# Designing a minibinder against the methyltransferase RsmD

The target is 16S rRNA (guanine(966)-N(2))-methyltransferase RsmD from Campylobacterota, or possibly one domain of it.

Target sequence: MGNNKPTTKIIAGVYKGKVLELPSLDVTRSSKSALKESVFNVLQFDIIDKIFIESFAGSGSIGLEAISRGAKRSYFIELDKNSYSILVRNCKSIDIEKCQTIQGNAFVQTPLILDFMRNSKDEIILYVDPPFDYREGMDDIYEKSFHMIENIEADNIFMIIIEHVSKLEVPQTLGKFSLDKTRKFGKSSLSYFTYTK

Starting binder sequence: MLKEFAKKLSDKGDGPSLDDLIEELEKLAESSDEKEAKLIKVLIKIIKKYKIENPEDAIFSFLLFAQLIENGYDFESFLQ

In silico complex, binder last:
């Protein structure tokens, strides 16, 4: 095993089989193929021509899968300098024209993007996966994430997807949004939010 | 223009305070034409609205703002 660079692959779409670099060897956080497949099984053709926003992008695996499956453009927010460099390389290797990378604080940059897009014709899918490494501060990072979502004033969001630890009980409502369903994948879960009817 | 301004600020070294950044933006607006002054007003509003606490987040937000305009999004709603 001379070269142990962690990687993952695009599962389906026009870039199926393309290899992506991962920022760490933490497989539970970055190589969750079943979880990624489940996201896009829920979205199916609803991803086509939508804007996809990955607020804690890491390698960009989820947002690049969205592009492969027909998203119009993916926006990737990543604070960590090393992870951001990997993200940029992955975007260049897949489809740079449909990627927009932003280095920065997700709690600043995500609301900015949403406010800018609120009057556009675009529909948005927002994906939020706060780092697991904040376990001692886990309530703080999830509280900030819920607060961010509670304050969304935009009306053009098709769906919000939160990836979280399975032990976390997500709120039934977050501002304008209500929990539609939660799907469990061992220690990680996906919770899907849509506008309250 | 906005990317050049962000690069100029990051190239000044020690990193300006947010108050220094706002002051530089206000000076730039005074020497800019009407359209550029409107863009600079939006940058100041972004710093204040999202309670940006450090200059790096402000610079990243300016770059994002420029990218959103290039992608066809309208900033006029921020002028109100």
């Amino acid at each position: 095993m001379g070269n142990n660079k962690p990687t993952t692959k695009i599962i389906a779409g026009v870039y199926k089989g393309k290899v992506l670099e991962l920022p760490s060897l933490d497989v539970t956080r970055s190589s969750k193929s079943a979880l990624k497949e489940s996201v896009f099984n829920v979205l199916q053709f609803d991803i086509i021509d939508k804007i996809f926003i990955e607020s804690f992008a890491g390698s960009g695996s989820i947002g690049l899968e969205a592009i492969s499956r027909g998203a119009k453009r993916s926006y990737f927010i990543e604070l960590d300098k090393n992870s951001y460099s990997i993200l940029v390389r992955n975007c260049k290797s897949i489809d740079i024209e449909k990627c927009q990378t932003i280095q920065g604080n997700a709690f600043v940059q995500t609301p900015l993007i949403l406010d800018f897009m609120r009057n556009s014709k675009d529909e948005i899918i927002l994906y939020v996966d706060p780092p697991f490494d904040y376990r001692e501060g886990m309530d703080d990072i999830y509280e900030k994430s819920f607060h961010m979502i509670e304050n969304i004033e935009a009306d053009n969001i098709f769906m919000i997807i939160i990836e979280h630890v399975s032990k976390l009980e997500v709120p039934q409502t977050l501002g304008k949004f209500s929990l539609d369903k939660t799907r469990k994948f061992g220690k990680s879960s996906l919770s899907y939010f849509t506008y309250t009817k | 223009m906005l990317k050049e301004f962000a690069k100029k600020l990051s190239d000044k070294g020690d990193g300006p305070s947010l108050d220094d950044l706002i002051e530089e933006l206000e000076k730039l607006a005074e020497s800019s034409d009407e359209k550029e002054a409107k863009l600079i007003k939006v940058l100041i509003k972004i710093i204040k609205k999202y309670k940006i606490e450090n200059p790096e987040d402000a610079i990243f937000s300016f770059l994002l703002f420029a990218q959103l305009i290039e992608n066809g999004y309208d900033f006029e709603s921020f002028l109100q």

Every structure and every effect on binding described here is computed, not measured.

## Round 1

F60→K + N71→D + Y73→T scores far below the starting design, which serves as the reference until a variant improves on it. In the reference, binder F60 lies against target Q103 and G104, N71 hydrogen-bonds to target Y75 and Q100, and binder Y73 reaches target M117, S120 and D122. The variant cannot be placed reliably, so the responsible substitution is unknown.

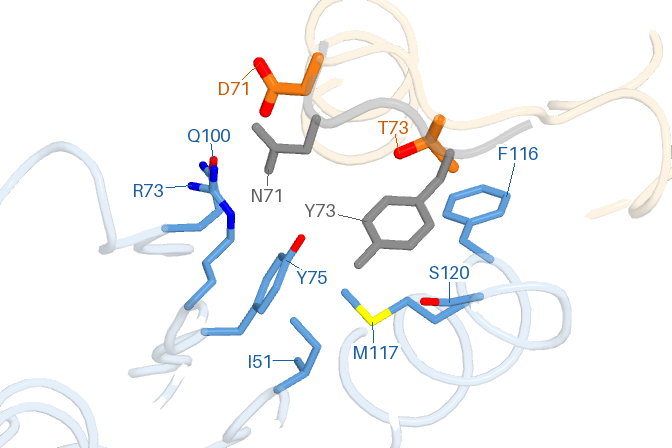
Y73→T and N71→D near target R73, Y75, Q100 and M117, with old side chains gray, new ones orange and target residues blue. These views use one predicted model apiece and draw its polar contacts as dashes; the discussion ignores those that don't recur across predictions.

## Round 2

With L64→Y + D74→E + F75→H, computed binding drops steeply. Binder L64, on helix 4, normally sits among target I102, Q109, L112 and I113, while binder F75 rests on target F116 and D74 only grazes it. Two hydrophobic contacts are altered at once, and no dependable binding arrangement emerges.

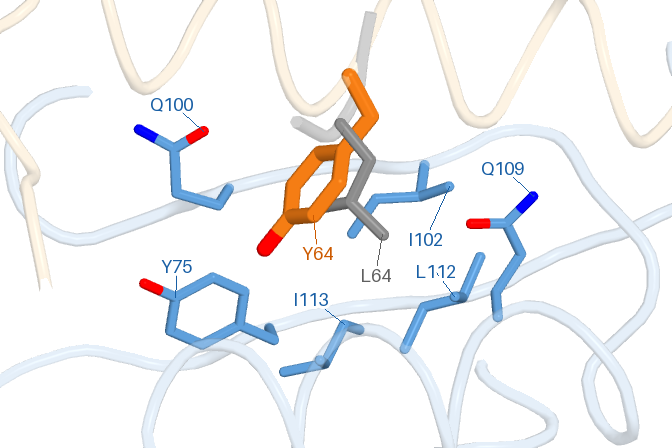
L64→Y beside target I102, Q109, L112 and I113.

## Round 3

L64→Y alone also scores far below the reference. The binder again finds no well-defined position, so this substitution could by itself account for round 2. A tyrosine ring is probably too bulky for the space that leucine occupies between target I102, L112 and I113.

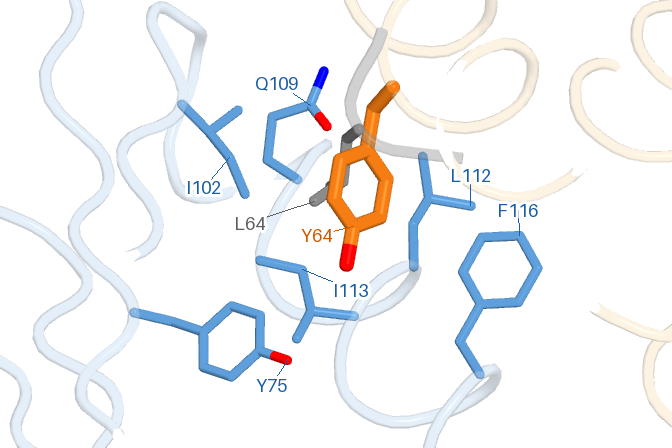
L64→Y with target I102, L112, I113 and F116.

## Round 4

Computed binding goes down with L68→Q. Leucine, on helix 4, touches both Y75 and F116 of the target, whereas glutamine keeps only F116, and neighboring contacts rearrange. A polar amide seems a poor match for this aromatic, largely nonpolar patch. The starting design remains the reference.

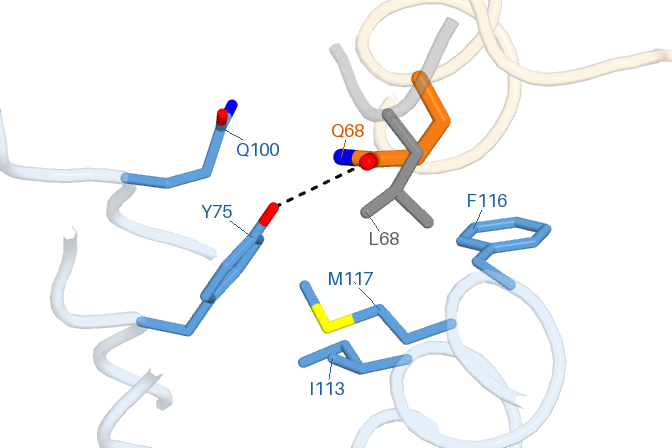
L68→Q near target Y75, I113, F116 and M117.

## Round 5

D57→Y + F60→S + L64→V + I69→W lands far below the reference. Large aromatics replace binder D57 and I69, which only brush the target, while two established contacts, F60 and L64, shrink. The resulting complex is too uncertain to show which change matters.

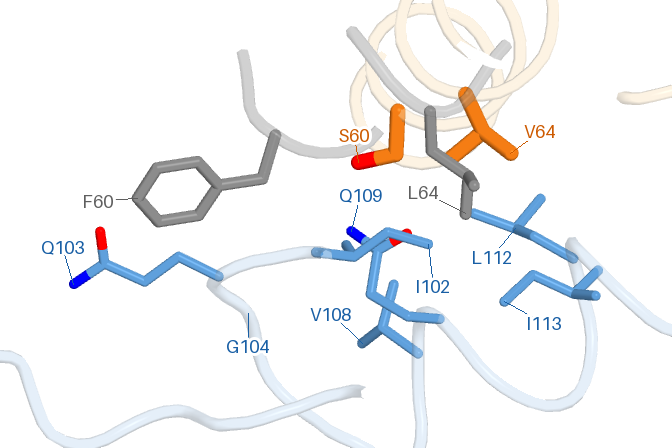
L64→V and F60→S near target I102, Q103, G104 and L112.

## Round 6

For F60→W + Y73→F + D74→Y, computed binding goes down. Binder W60 reaches the same target residues as phenylalanine, Q103 and G104, and Y74 still only skims target F116. Binder F73 stays against target M117 and S120 but, lacking a hydroxyl, loses the hydrogen bond to target D122. That loss is a plausible contributor, though it is not tested alone.

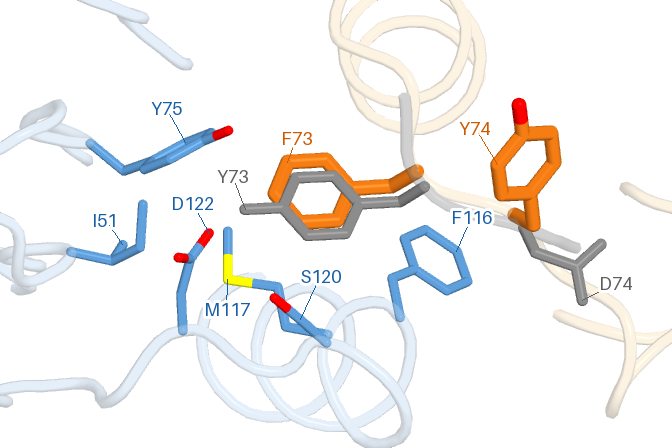
Y73→F and D74→Y near target F116, M117, S120 and D122.

## Round 7

Y50→M + N71→K + Y73→F scores far below the reference. No trustworthy complex is predicted, so any explanation rests on the old contacts. The binder gives up the tyrosines that hydrogen-bond to target D115 and D122, and its new lysine would bring positive charge near target R73.

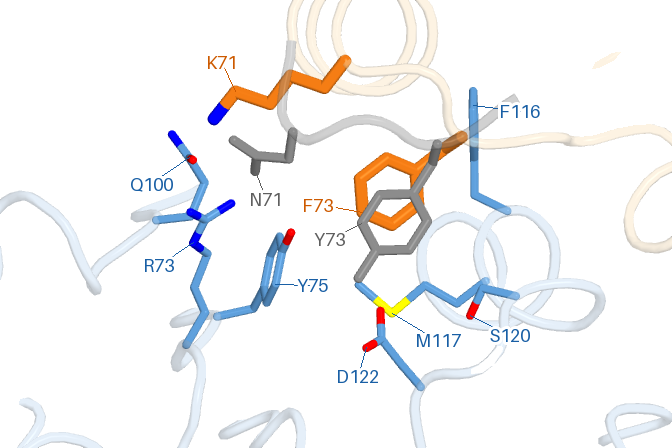
Y73→F and N71→K, laid onto the earlier design's pose, near target R73, Y75, Q100 and D122.

## Round 8

Computed binding falls sharply with F65→Y + L68→Y + N71→S. Binder Y65 retains target F116, and Y68 even adds target M117. Serine at 71, however, makes no lasting contact, giving up the hydrogen bonds to target Y75 and Q100, and binder Y73 loses its bond to target D122. The added aromatic contact apparently cannot make up for these losses.

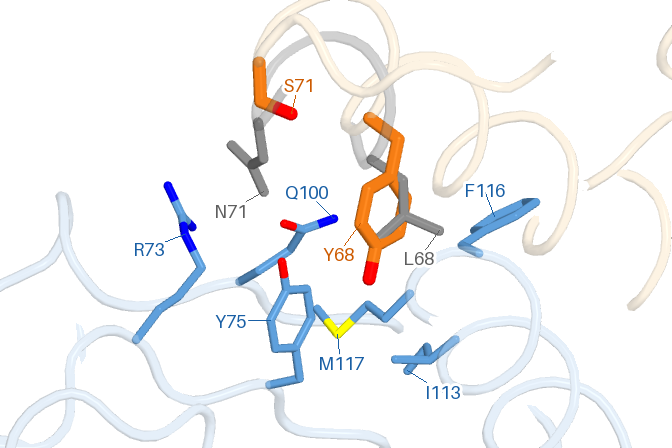
L68→Y and N71→S near target R73, Y75, Q100 and F116.

## Round 9

F60→A scores above the reference. Phenylalanine lay against target Q103 and G104, which alanine only just reaches, and binder N71 and F78 each shed a contact too. The contacts therefore do not explain the gain. Perhaps a small side chain lets helix 4 settle more comfortably, or alanine's preference for helices helps. This variant becomes the reference.

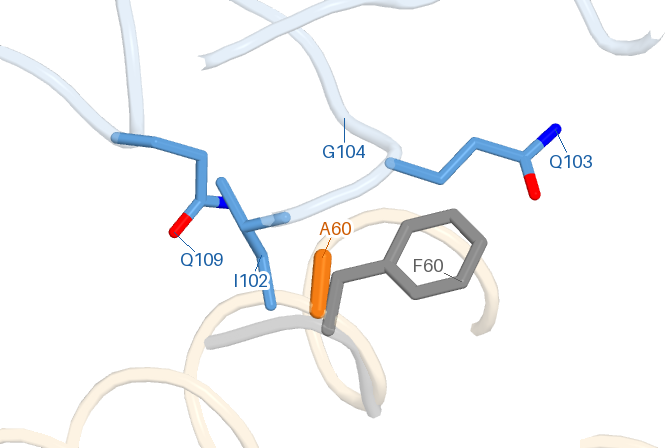
F60→A beside target I102, Q103, G104 and Q109.

## Round 10

With F65→R + N71→L + Y73→R + F78→T, computed binding goes down a long way. Binder R65 leaves target F116, L71 cannot hydrogen-bond to target Y75, and binder R73 keeps only target F116 from the tyrosine's broad footprint. Binder T78 touches target D115 instead of L112. Stripping three aromatics from a hydrophobic surface is a likely cost, and the reference stays.

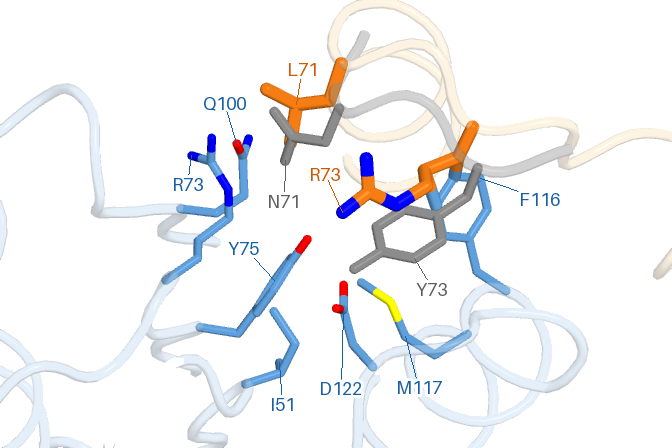
Y73→R and N71→L near target R73, Y75, F116 and D122.

## Round 11

L68→M + D74→S + S77→I raises computed binding. Methionine keeps leucine's contacts with target Y75 and F116 and extends to I113 and M117, as a long, flexible, nonpolar chain can. Binder I77, on helix 5, now leans on target R118, while S74 remains marginal. Hydrogen bonds from binder Q67 and N71 to target Q100 also return. The credit cannot be divided, and all three substitutions enter the reference.

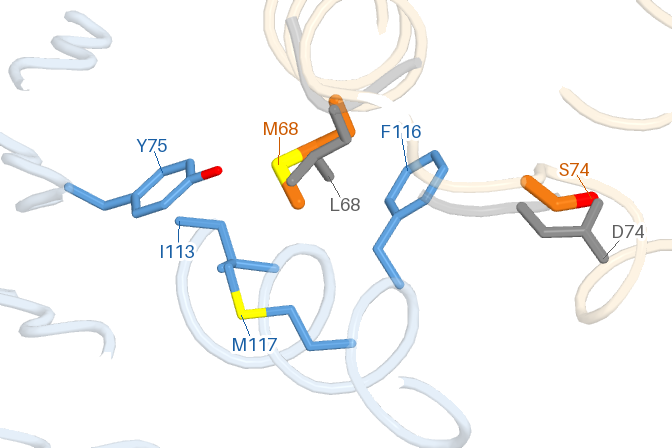
L68→M and D74→S near target Y75, I113, F116 and M117.

## Round 12

P16→Y + L64→T + N71→D scores above the reference. Threonine gives up target I102 but still touches L112 and I113, and its hydroxyl hydrogen-bonds to target Q109. Binder D71 keeps the hydrogen bonds to target Y75 and Q100 and adds a salt bridge to target R73. Binder Y16 makes no sustained target contact.

Either new polar interaction may help, and all three substitutions are carried forward. N71→D was also part of round 1, a reminder that a combination's result need not describe each member.

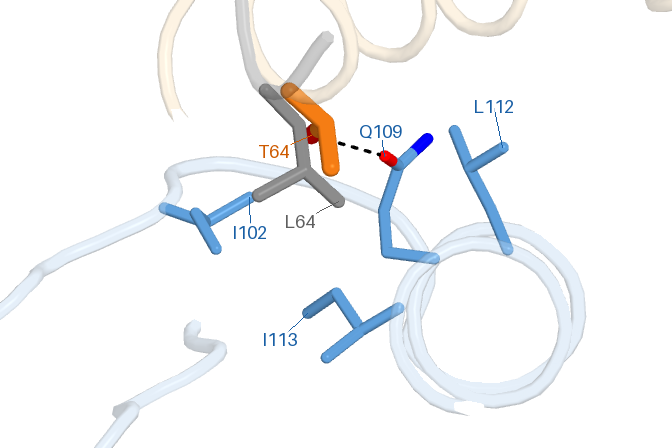
L64→T among target I102, Q109, L112 and I113.

## Round 13

Computed binding declines with T64→S + F65→L + Q67→A + M68→L. Binder S64 preserves the hydrogen bond to target Q109 but, without threonine's methyl group, loses L112 and I113. Binder A67 cannot hydrogen-bond to target Q100, L68 falls short of target M117, and L65 still meets target F116. These smaller side chains probably fill the interface less well, and none is kept.

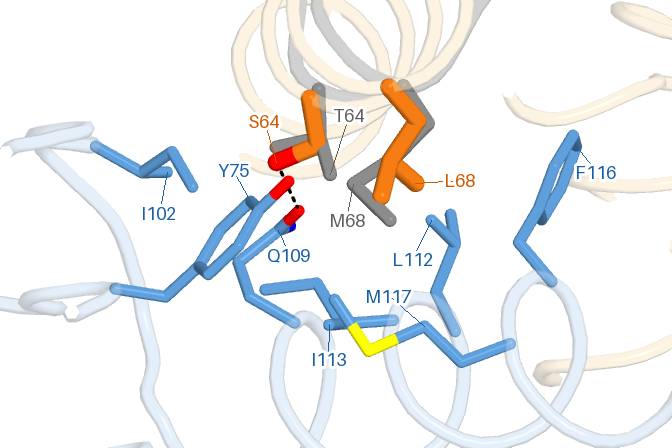
M68→L and T64→S near target Q109, L112, I113 and M117.

## Round 14

A29→K + L43→A + I44→L + Q67→M lifts computed binding. Only position 67 steadily touches the target. Methionine there trades glutamine's hydrogen bond to target Q100 for packing against Y75, Q100 and I102. This wider nonpolar contact is the most direct explanation, although the other substitutions could act through the binder's fold, and binder I46 regains target L112. All four join the reference.

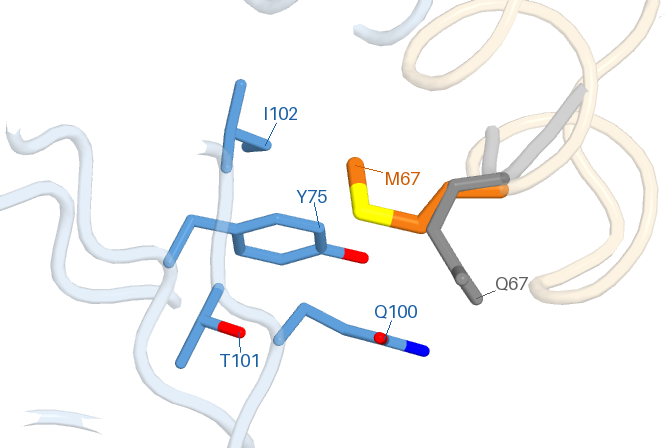
Q67→M beside target Y75, Q100 and I102.

## Round 15

Y50→I + A60→E + F75→M + F78→H scores far below the reference. Binder I50 still touches target P111 and L112 but cannot hydrogen-bond to D115. Binder H78 abandons target L112 and F116 for contacts with D115, R118 and N119. Binder E60 gains a hydrogen bond to the backbone of target N105, and M75 stays peripheral. The new polar contacts seem not to repay the lost tyrosine bond and hydrophobic packing.

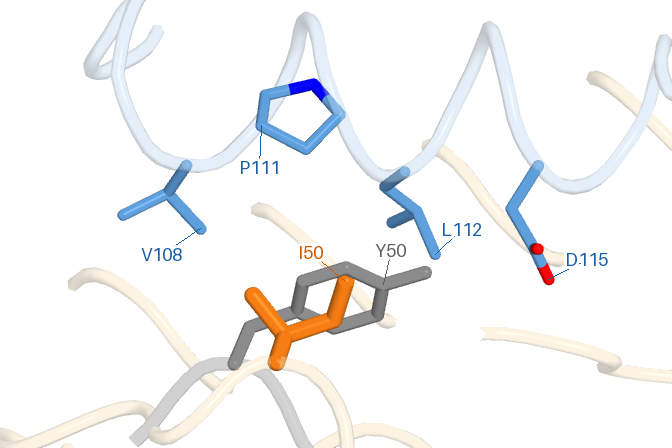
Y50→I near target V108, P111, L112 and D115.

## Round 16

With M68→H, computed binding goes down. Methionine spans target Y75, I113, F116 and M117, while histidine touches only F116. Binder T64 also loses target I113, and M67 and D71 both lose target Y75. As with glutamine in round 4, a polar side chain appears unsuited to this patch, and the disturbance spreads along helix 4.

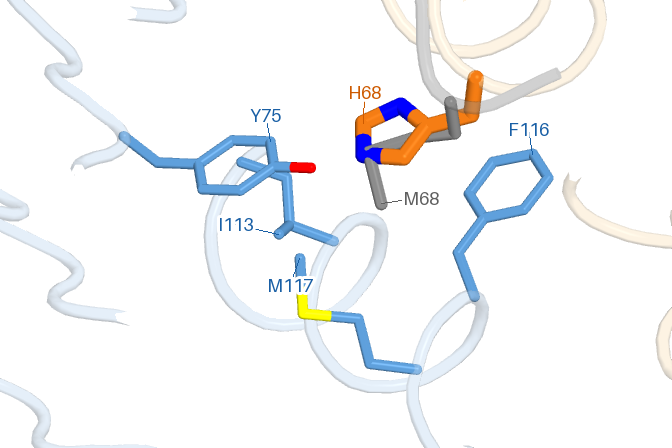
M68→H among target Y75, I113, F116 and M117.

## Round 17

Y50→W + D57→F + A60→L + S61→Q finishes far below the reference. Binder W50 keeps target L112 but loses P111 and the hydrogen bond to D115, and Q61 loses serine's bond to target Q109. Binder F57, L60 and Q61 gain packing around target G104, V108, Q109 and L112, yet binder K49 loses its salt bridge to target D115. The added bulk may displace helix 3, since binder I46 and I52 also lose their contacts.

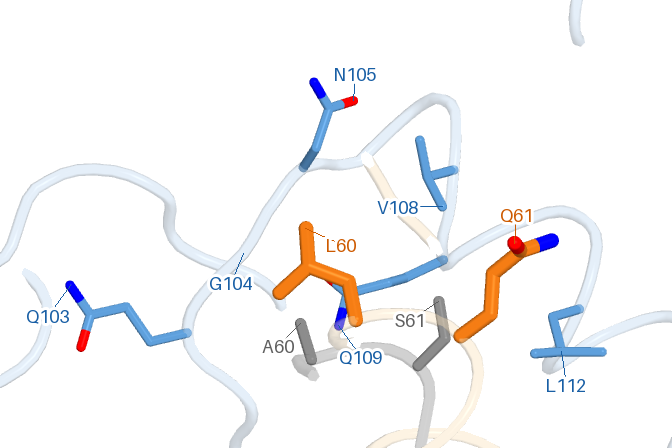
A60→L and S61→Q near target G104, V108, Q109 and L112.

## The resulting design

The best design is the reference established in round 14. It scores far above the start, and its interface is predicted with confidence. It carries P16→Y + A29→K + L43→A + I44→L + F60→A + L64→T + Q67→M + L68→M + N71→D + D74→S + S77→I.

Final binder sequence: MLKEFAKKLSDKGDGYSLDDLIEELEKLKESSDEKEAKLIKVALKIIKKYKIENPEDAIASFLTFAMMIEDGYSFEIFLQ

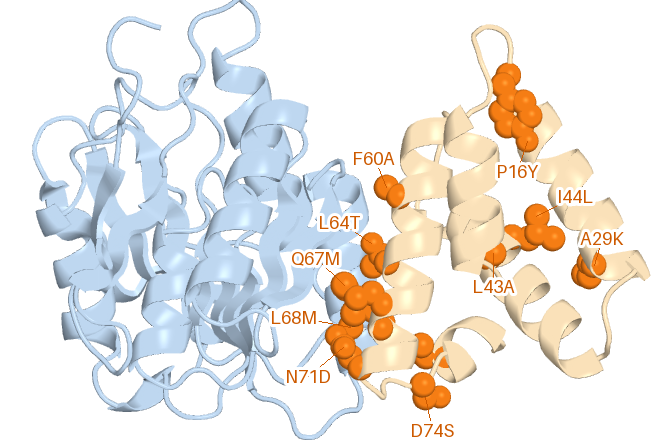
The whole final complex, with the target pale blue, the binder pale orange and side chains that differ from the start as orange spheres.

## What this target wants from a binder

The predictions favor a binder whose helix 4 covers the target's hydrophobic surface around Y75, I102, L112, I113, F116 and M117. Flexible nonpolar side chains suit binder positions 67 and 68, both methionine in the best design. Position 64 suits a compact residue, with threonine offering both packing and a hydrogen bond, and position 60 does best as alanine. Binder F65 and F78 cover target F116, I46 and I52 meet target L112 and V108, and I77 rests on target R118.

The favored designs also keep a set of polar anchors. Binder K49 and Y50 engage target D115, S61 and T64 bond to target Q109, and binder Y73 bonds to target D122. Binder D71 bonds to target Y75 and Q100, although its salt bridge to target R73 is not evident in the final model.

The clearest things to avoid, each tested alone, are tyrosine at binder position 64 and glutamine or histidine at 68. Combined substitutions also argue, less directly, against replacing binder Y50 or Y73, removing the aromatics at 65 and 78, or adding bulk around 57 to 61. On this target, extra contacts do not reliably raise predicted binding, particularly when they come at the expense of these anchors.